Reading changes to a nanobody against a bacterial toxin

The target, a bacterial toxin: MKKYVLTISEQATHDLEDIWLYIANDSPQVADKFLDFILEQCQLICSAPEIGRIRDELLPGIRSFPIKRYIVYYRVTAQSIEIIRILSGYRDIDSIF

The starting nanobody binder: QWQLVESGGGLVQAGGSLRLSCTASGRGFTLIPAGWYRQTAGNEREWVAFILGNVITEYADSVKGRFTISRDNAKNTVYLQMNSLKPEDTAVYYCARLAGITLEGIKDDYWGQGTPVTVSS

The two are predicted to dock like this:
């Protein structure tokens, strides 16, 4: 029903670049497909923001949603879904937030 | 060390087409979030289009349906295909690497020197 505008933080933009560069070292075509998949999932989050797990212990108002081995961290505002970080699920994230 | 180079500008008659290119070079420097701006004499730069991956594109109202932004990851290059050009499209076109996408607009952190486009009547 409500359509949220997708916004992407500076750090999340760098996260996307890092993910692409990492995969593109083996295949730019695979990197492109995965980047596109991540972005499609972000658009799905805009349609149903509640699908992500509440993670208030990391930051107030933050949610997480897994995409393969990565986790998207985002916040819901009145008008937008703000993508904060996109990090490997294997990372220890307590020190990042 | 990081560099953006625009090309493809020139003189074209109204109704014609041009394809602009923007190539990024430099270690670890990509155009994954990228955009095009343009500037006419005496005015501020105006946003034209942006692209993120191959999934998210947006256009200024003045160019919707006529311009198409695209990318070629293997070449680290972003394109602006400009069709049905009008004299009002005359400007210097700048490619930019974007630093983020917010409700208040698109943040850019690098842009090139520009490529001039003249559309004659």
């Amino acid at each position: 029903m409500k359509k949220y505008v997708l916004t992407i933080s500076e750090q999340a933009t760098h996260d996307l670049e890092d993910i692409w560069l990492y995969i593109a070292n083996d295949s730019p075509q695979v990197a492109d497909k995965f980047l596109d998949f991540i972005l499609e999932q972000c658009q799905l989050i805009c349609s149903a923001p509640e699908i992500g797990r509440i993670r208030d212990e990391l930051l107030p108002g933050i949610r997480s949603f897994p995409i393969k081995r990565y986790i998207v961290y985002y916040r819901v505002t009145a008008q937008s879904i703000e993508i904060i970080r996109i990090l490997s699920g294997y990372r220890d994230i307590d020190s990042i937030f | 060390q990081w560099q953006l180079v625009e090309s493809g500008g020139g003189l074209v008659q109204a109704g014609g087409s041009l394809r602009l290119s923007c190539t990024a070079s430099g270690r670890g420097f990509t155009l994954i979030p990228a955009g095009w701006y343009r500037q006419t004499a005496g005015n501020e730069r105006e946003w034209v289009a942006f692209i993120l991956g191959n999934v998210i594109t947006e256009y200024a109202d003045s160019v919707k349906g006529r311009f198409t932004i695209s990318r070629d990851n293997a070449k680290n290059t972003v394109y602006l295909q400009m069709n049905s050009l009008k004299p009002e499209d005359t400007a210097v076109y700048y490619c930019a690497r974007l630093a983020g996408i917010t409700l208040e607009g698109i943040k850019d952190d690098y842009w090139g020197q520009g490529t001039p486009v003249t559309v004659s009547s």

The site spans the target's helices and an adjoining strand. It offers nonpolar side chains, including Ile8, Leu16, Trp20, Leu35 and Leu39, alongside acidic Glu10, Glu17, Asp32 and Asp36. All structures and shifts in binding here come from computation, not measurement.

Each variant changes the best binder so far, called the parent, which at first is the starting design. Residues are numbered sequentially along each chain, not by an antibody scheme, and CDR1, CDR2 and CDR3 are the binder's variable loops.

1. Problem: Predict the direction in which Ile32 to Thr and Asn54 to Gly shift affinity. Solution: Downward; predicted affinity drops steeply. In the parent, Ile32 in CDR1 rests against target Glu17, Trp20 and Leu35, while Asn54 in CDR2 hydrogen-bonds to target Asp36. The variant cannot be placed reliably. Threonine offers less nonpolar surface and glycine lacks the side-chain amide, so either could be responsible.

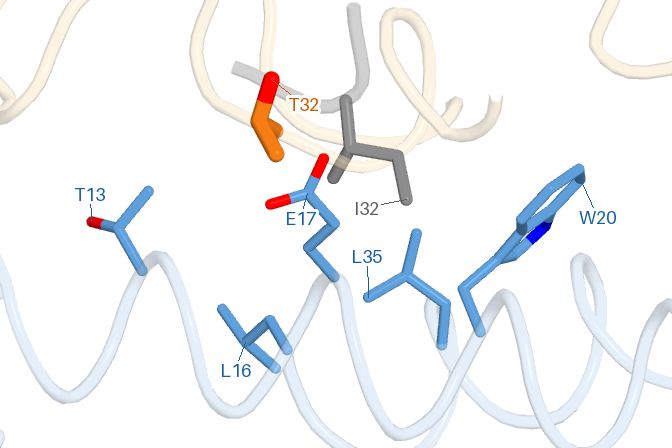
Ile32 to Thr on the parent's pose, with the old side chain gray, the new one orange, and target Glu17, Trp20 and Leu35 blue. Dashes in these pictures mark polar contacts in a single prediction; the discussion ignores those that don't recur across predictions.

2. Problem: Is the variant with Gly53 to Arg and Gly100 to Ser predicted to be a weaker or stronger partner? Solution: Much weaker, the model suggests. The parent's Gly53 in CDR2 grazes target Leu35, Asp36 and Leu39, and its Gly100 in CDR3 skims target Ile8 and Thr13. No dependable pose emerges, perhaps because there is too little room for arginine.

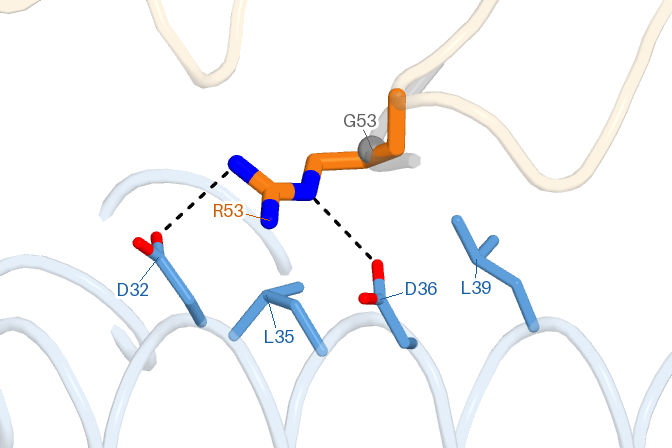
Gly53 to Arg, with target Asp32, Leu35, Asp36 and Leu39.

3. Problem: How would modelled binding shift if the binder took on Gly53 to Leu and Arg97 to Leu? Solution: It is expected to weaken greatly. Arg97 in CDR3 forms a salt bridge with target Glu17, which uncharged leucine cannot replace, and position 53 again gains bulk. Both are plausible costs, but the variant's placement is too uncertain to tell.

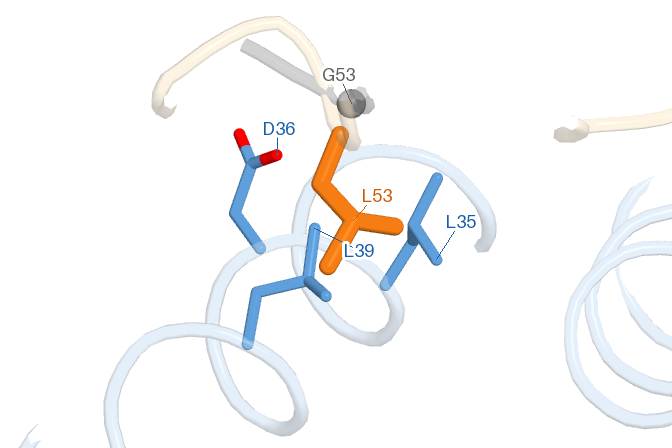
Gly53 to Leu on the parent's pose, with target Leu35, Asp36 and Leu39.

4. Problem: Would Ile56 to Tyr and Gly100 to Asn leave predicted binding any different from the parent's? Solution: Yes, it is computed to be far weaker. Ile56 in CDR2 only brushes target Leu6, Leu39 and Gln43, and Gly100 also makes light contact. The larger replacements may crowd the interface, though there is no trustworthy pose to confirm it.

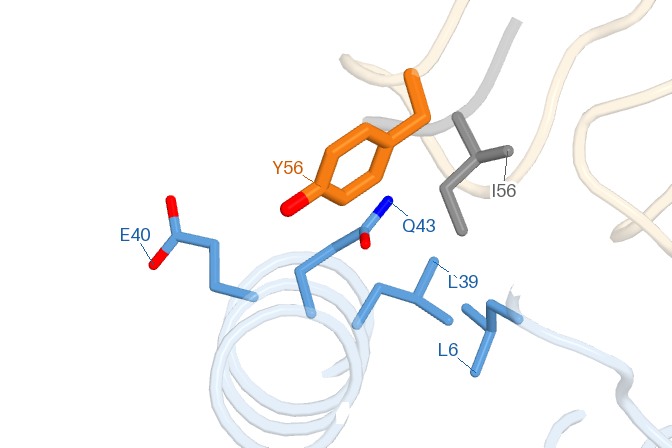
Ile56 to Tyr, with target Leu6, Leu39, Glu40 and Gln43.

5. Problem: If the binder carried Ile32 to Phe and Ile101 to Leu, would predicted binding get stronger? Solution: No, it is expected to weaken. Phe32 reaches target Thr13 and Leu16 but leaves Trp20, and binder Thr30 loses its hydrogen bond to target Glu17. In CDR3, Leu101 lacks the backbone hydrogen bond that Ile101 makes with target Ile8. Side-chain shape can apparently disturb even a backbone pairing.

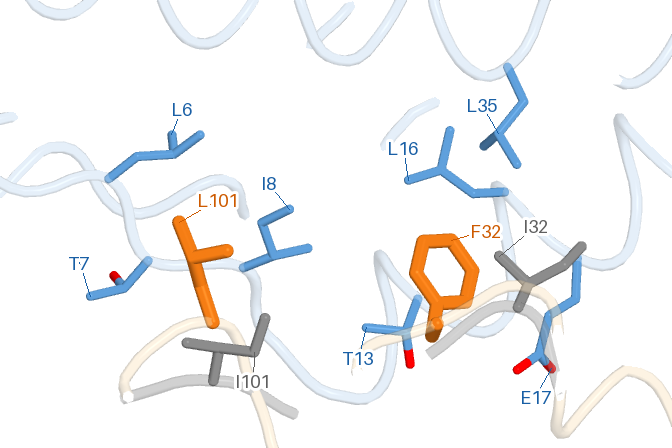
Ile32 to Phe and Ile101 to Leu, with target Ile8, Thr13, Leu16 and Glu17.

6. Problem: Predict which way Ile32 to Met and Val55 to Met move affinity. Solution: Downward; computed affinity falls sharply. The parent's Val55 in CDR2 lies against target Asp36, Leu39 and Glu40. Both changes swap a compact, branched side chain for a longer, flexible one, and no reliable pose results. Nonpolar character alone seems insufficient.

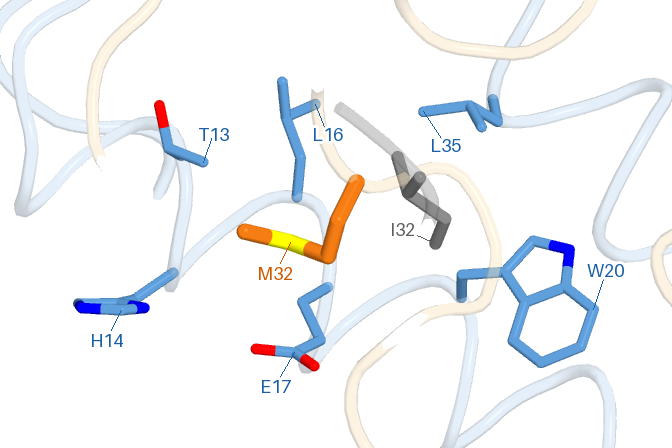
Ile32 to Met on the parent's pose, with target Leu16, Glu17, Trp20 and Leu35.

7. Problem: Do Gly28 to Ser and Leu103 to Gly make a weaker or stronger partner in the model? Solution: Far weaker, by prediction. Gly28 in CDR1 hardly meets target Leu21, whereas Leu103 in CDR3 covers target Val5, Thr7 and Ser80. Stripping that cover from the target's strands is a plausible cause, although the variant has no settled pose and the serine may contribute.

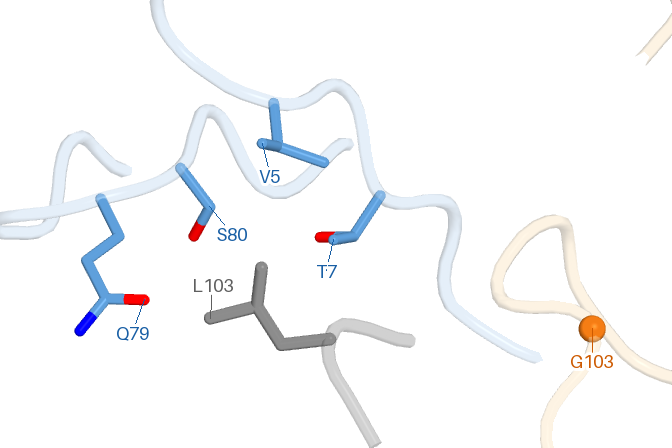
Leu103 to Gly on the parent's pose, with target Val5, Thr7 and Ser80.

8. Problem: How would computed binding shift with Arg97 to Trp and Ile101 to Met? Solution: It is predicted to weaken severely. Tryptophan cannot supply the charge that pairs Arg97 with target Glu17. Methionine lacks the strand-favoring branch of Ile101, which may support the backbone bond to target Ile8. These are inferences from the parent, since the variant's position is unresolved.

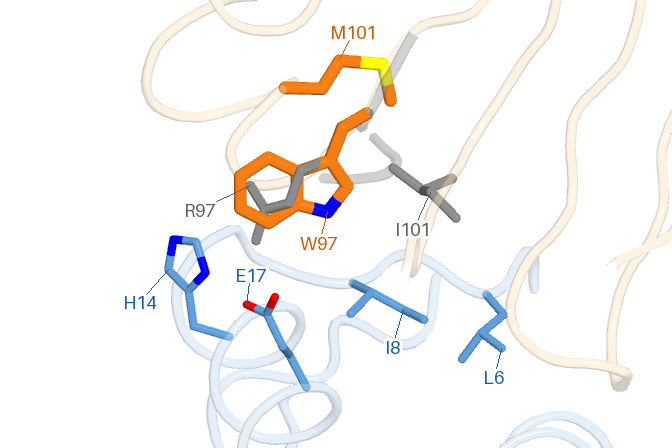
Arg97 to Trp and Ile101 to Met on the parent's pose, with target Ile8 and Glu17.

9. Problem: Would Thr30 to Arg and Leu52 to Trp make any difference to modelled binding? Solution: Yes, it is predicted to be weaker. In CDR1, Arg30 trades threonine's contacts with target Glu17 and Leu21 for packing against Trp20 and a salt bridge to Asp32. In CDR2, Trp52 keeps target Ile8 and Leu39 and adds Leu6. However, the pose shifts and binder Ile32 leaves target Trp20 and Leu35, so the losses seem to outweigh the gains.

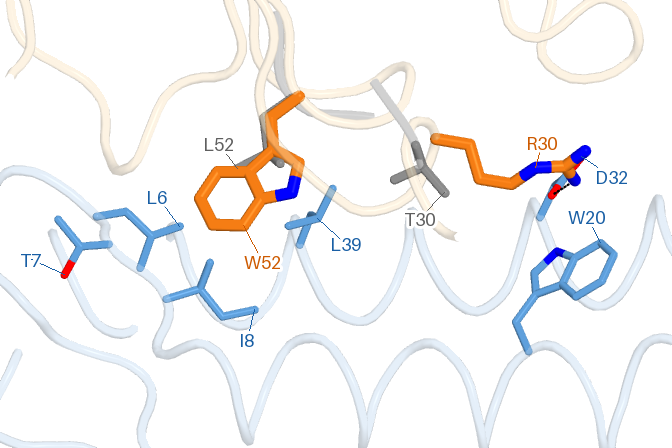
Thr30 to Arg and Leu52 to Trp, the parent laid onto the new pose, with target Ile8, Trp20, Asp32 and Leu39.

10. Problem: If the binder carried Pro33 to Ala and Leu52 to Phe, would predicted binding get stronger? Solution: Yes, it is expected to get much stronger. Phe52 retains target Ile8 and Leu39 and extends to Thr13 and Leu16, suggesting that its ring fills this largely nonpolar patch better. Binder Ile32 also gains target Leu16, and binder Asn54 gains a hydrogen bond to target Asp32. Ala33 gives up proline's contact with target Thr13, and binder Thr30 loses its hydrogen bond to target Glu17. Neither change is tested alone, and both pass into the new parent.

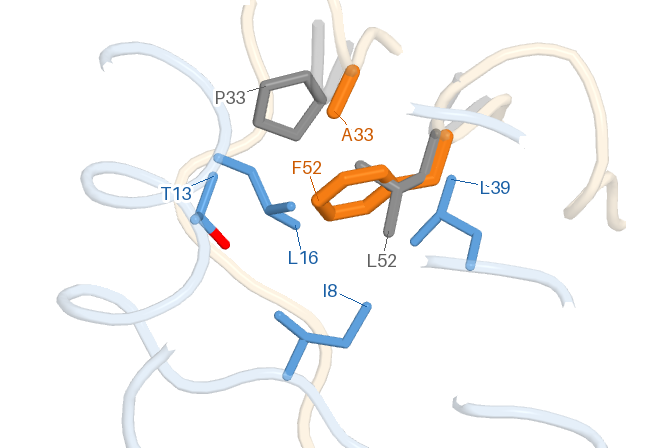
Leu52 to Phe and Pro33 to Ala, with target Ile8, Thr13, Leu16 and Leu39.

11. Problem: Predict the direction in which Gly28 to Tyr and Ile32 to Phe shift affinity. Solution: Downward; the predicted drop is large. Tyr28, like glycine, merely grazes target Leu21. Phe32 gains target Leu39 but abandons Glu17 and Trp20, while binder Asn54 loses its bond to target Asp32. The ring seems unable to sit where isoleucine does.

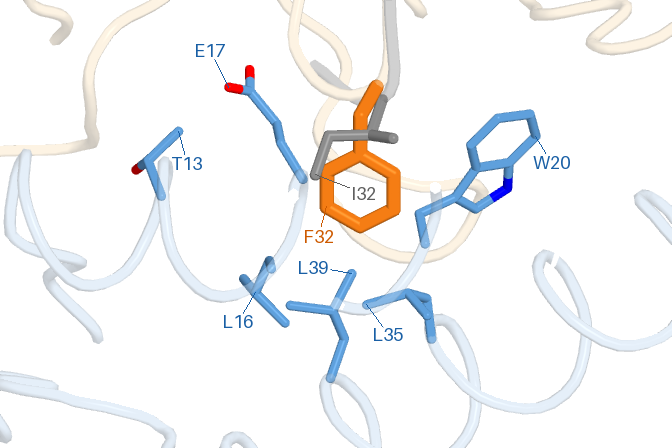
Ile32 to Phe, with target Leu16, Glu17, Trp20, Leu35 and Leu39.

12. Problem: Is the variant with Gly53 to Ser and Leu98 to Thr modelled as a weaker or stronger partner? Solution: Much weaker, the prediction says. Ser53 forms a hydrogen bond to target Asp36, but its neighbor Asn54 loses its side-chain bonds to target Asp32 and Asp36. Even a small side chain here may displace a better arrangement. In CDR3, Thr98 also loses leucine's faint contact with target Thr13.

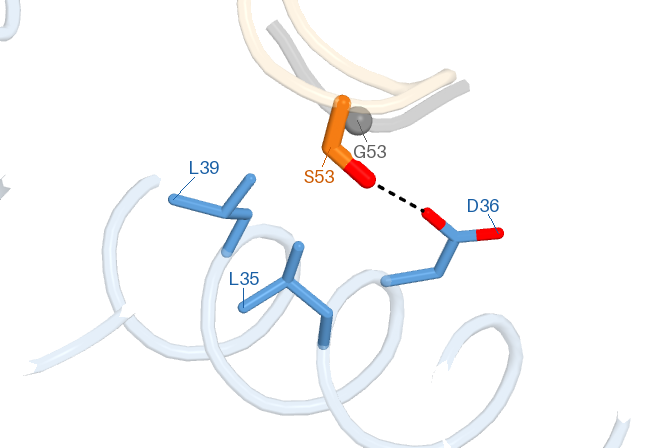
Gly53 to Ser, with target Leu35, Asp36 and Leu39.

13. Problem: How would modelled binding shift if the binder took on Gly100 to Ala and Ile106 to Leu? Solution: It is predicted to strengthen. Where glycine only skims the surface, Ala100 settles against target Glu10, and binder Ala99 gains a backbone hydrogen bond to target Thr13. Position 106 in CDR3 has no lasting target contact before or after. The added methyl may help seat the loop, though an indirect effect of Leu106 remains possible. This variant becomes the parent.

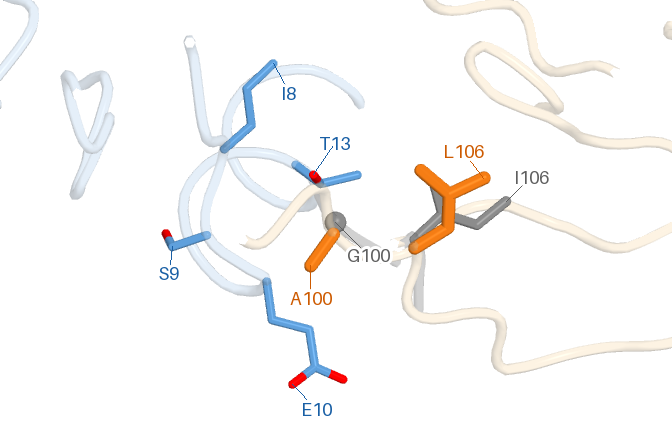
Gly100 to Ala and Ile106 to Leu, with target Ile8, Ser9, Glu10 and Thr13.

14. Problem: Would Ile32 to Asn and Asn54 to Ala leave computed binding any different? Solution: Yes, it is expected to be far weaker. Asn32 brings a polar amide to a position facing target Leu16, Trp20 and Leu35, while Ala54 removes the amide that bonds to target Asp32 and Asp36. Both seem chemically mismatched, and the model finds no convincing pose.

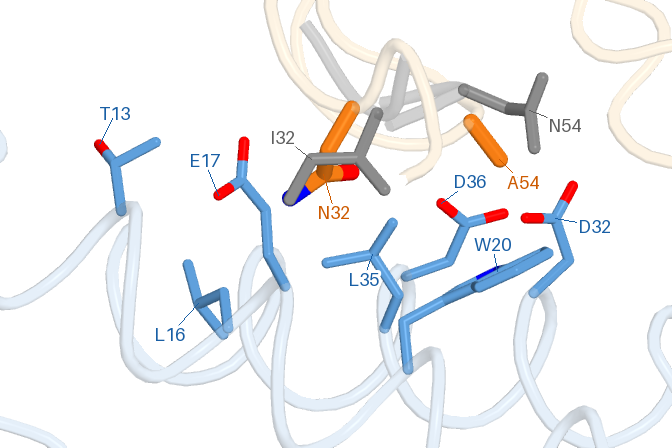
Ile32 to Asn and Asn54 to Ala on the parent's pose, with target Trp20, Asp32, Leu35 and Asp36.

15. Problem: If the binder carried Ile32 to Val and Leu103 to Arg, would predicted binding get stronger? Solution: No, it is expected to stay about the same. Val32 loses target Leu16 but keeps Glu17, Trp20 and Leu35, probably because it shares isoleucine's branched shape. Arg103 keeps target Ser80 and trades Val5 and Thr7 for a salt bridge to Glu82. Gains and losses may cancel, and the parent is retained.

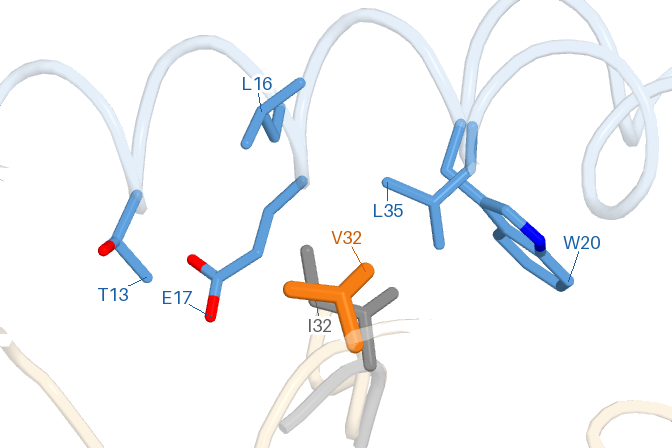
Ile32 to Val, with target Leu16, Glu17, Trp20 and Leu35.

16. Problem: Predict which way Phe52 to Ile and Ala100 to Gly move affinity. Solution: Downward; modelled affinity falls a long way. Ile52 holds only target Leu39, giving up Ile8, Thr13 and Leu16, and Gly100 no longer rests on target Glu10. Both changes appear to leave useful space unfilled, and their shares cannot be separated.

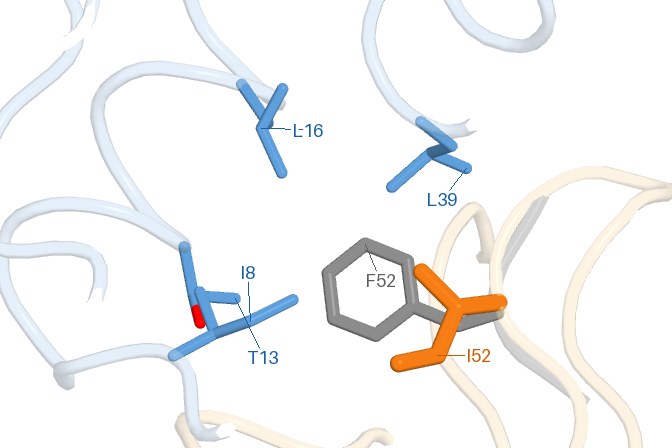
Phe52 to Ile, with target Ile8, Thr13, Leu16 and Leu39.

17. Problem: Do Ile32 to Trp and Ile101 to Val make a weaker or stronger predicted partner? Solution: Far weaker, as computed. Like phenylalanine, Trp32 reaches target Leu39 at the expense of Glu17 and Trp20, and binder Thr30 and Asn54 lose contacts too. Val101 preserves the backbone bond to target Ile8 but loses the packing against Thr7 and Ile8. One side chain may be too large and the other too short.

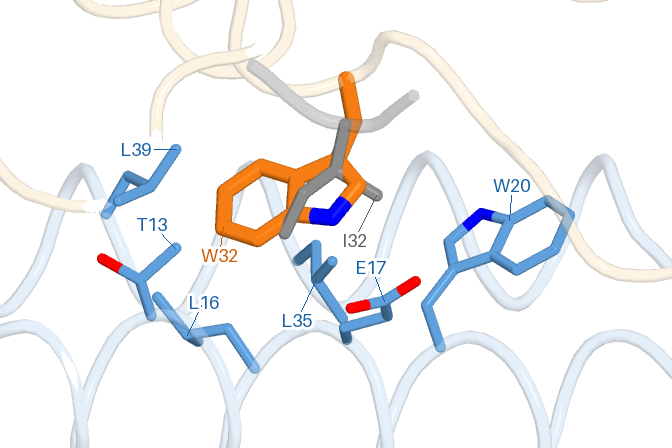
Ile32 to Trp, with target Leu16, Glu17, Trp20, Leu35 and Leu39.

18. Problem: How would computed binding shift with Arg97 to Tyr and Ile101 to Phe? Solution: It is predicted to weaken greatly. Tyrosine cannot keep the salt bridge to target Glu17, and phenylalanine may fit poorly where Ile101 lies along target Thr7 and Ile8. Without a reliable pose, both explanations remain tentative.

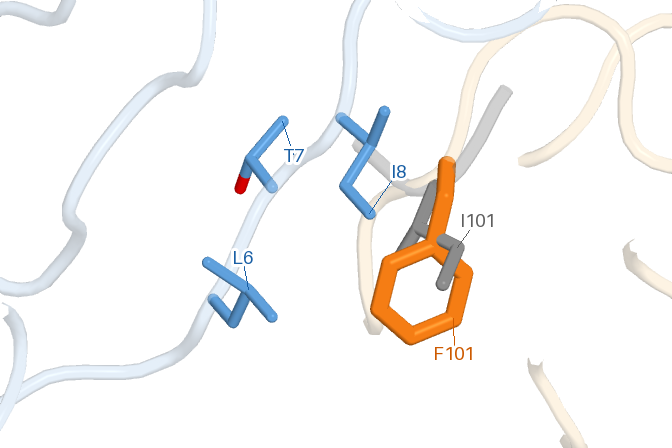
Ile101 to Phe, with target Leu6, Thr7 and Ile8.

The best design overall is variant 13, which carries Pro33 to Ala, Leu52 to Phe, Gly100 to Ala and Ile106 to Leu and is predicted to bind far better than the start.

Its sequence: QWQLVESGGGLVQAGGSLRLSCTASGRGFTLIAAGWYRQTAGNEREWVAFIFGNVITEYADSVKGRFTISRDNAKNTVYLQMNSLKPEDTAVYYCARLAAITLEGLKDDYWGQGTPVTVSS

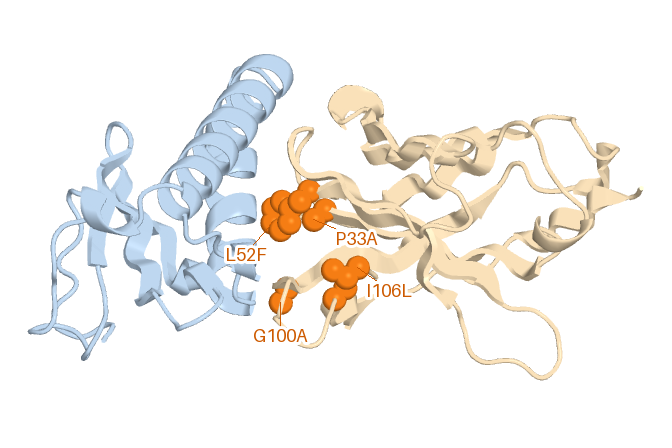
The final complex, with the target pale blue, the binder pale orange and the side chains that differ from the start as orange spheres.

Against this target, the predictions favor nonpolar side chains of closely matched size. At binder position 52, that means phenylalanine spanning target Ile8, Thr13, Leu16 and Leu39. At position 32, it means isoleucine, or possibly valine, against target Trp20 and Leu35. Binder Thr30 and Val55 add packing on the helices. In CDR3, the favored arrangement has a small Ala100 against target Glu10, Ile101 paired with the target strand at Ile8, and Leu103 on the strand surface, where arginine may also serve.

The predictions also favor polar partners for the target's acids: binder Arg97 for Glu17, and binder Asn54 for Asp32 and Asp36, with glycine kept at position 53. In the final model, binder Arg71 and Asn73 also engage target Asp32, and binder Lys107 pairs with target Glu10.

Because the changes come in pairs, advice on any single position is an inference. The predictions nonetheless argue against a side chain at binder position 53, aromatic or polar residues at 32, loss of the positive charge at 97, and new contacts that displace the established ones.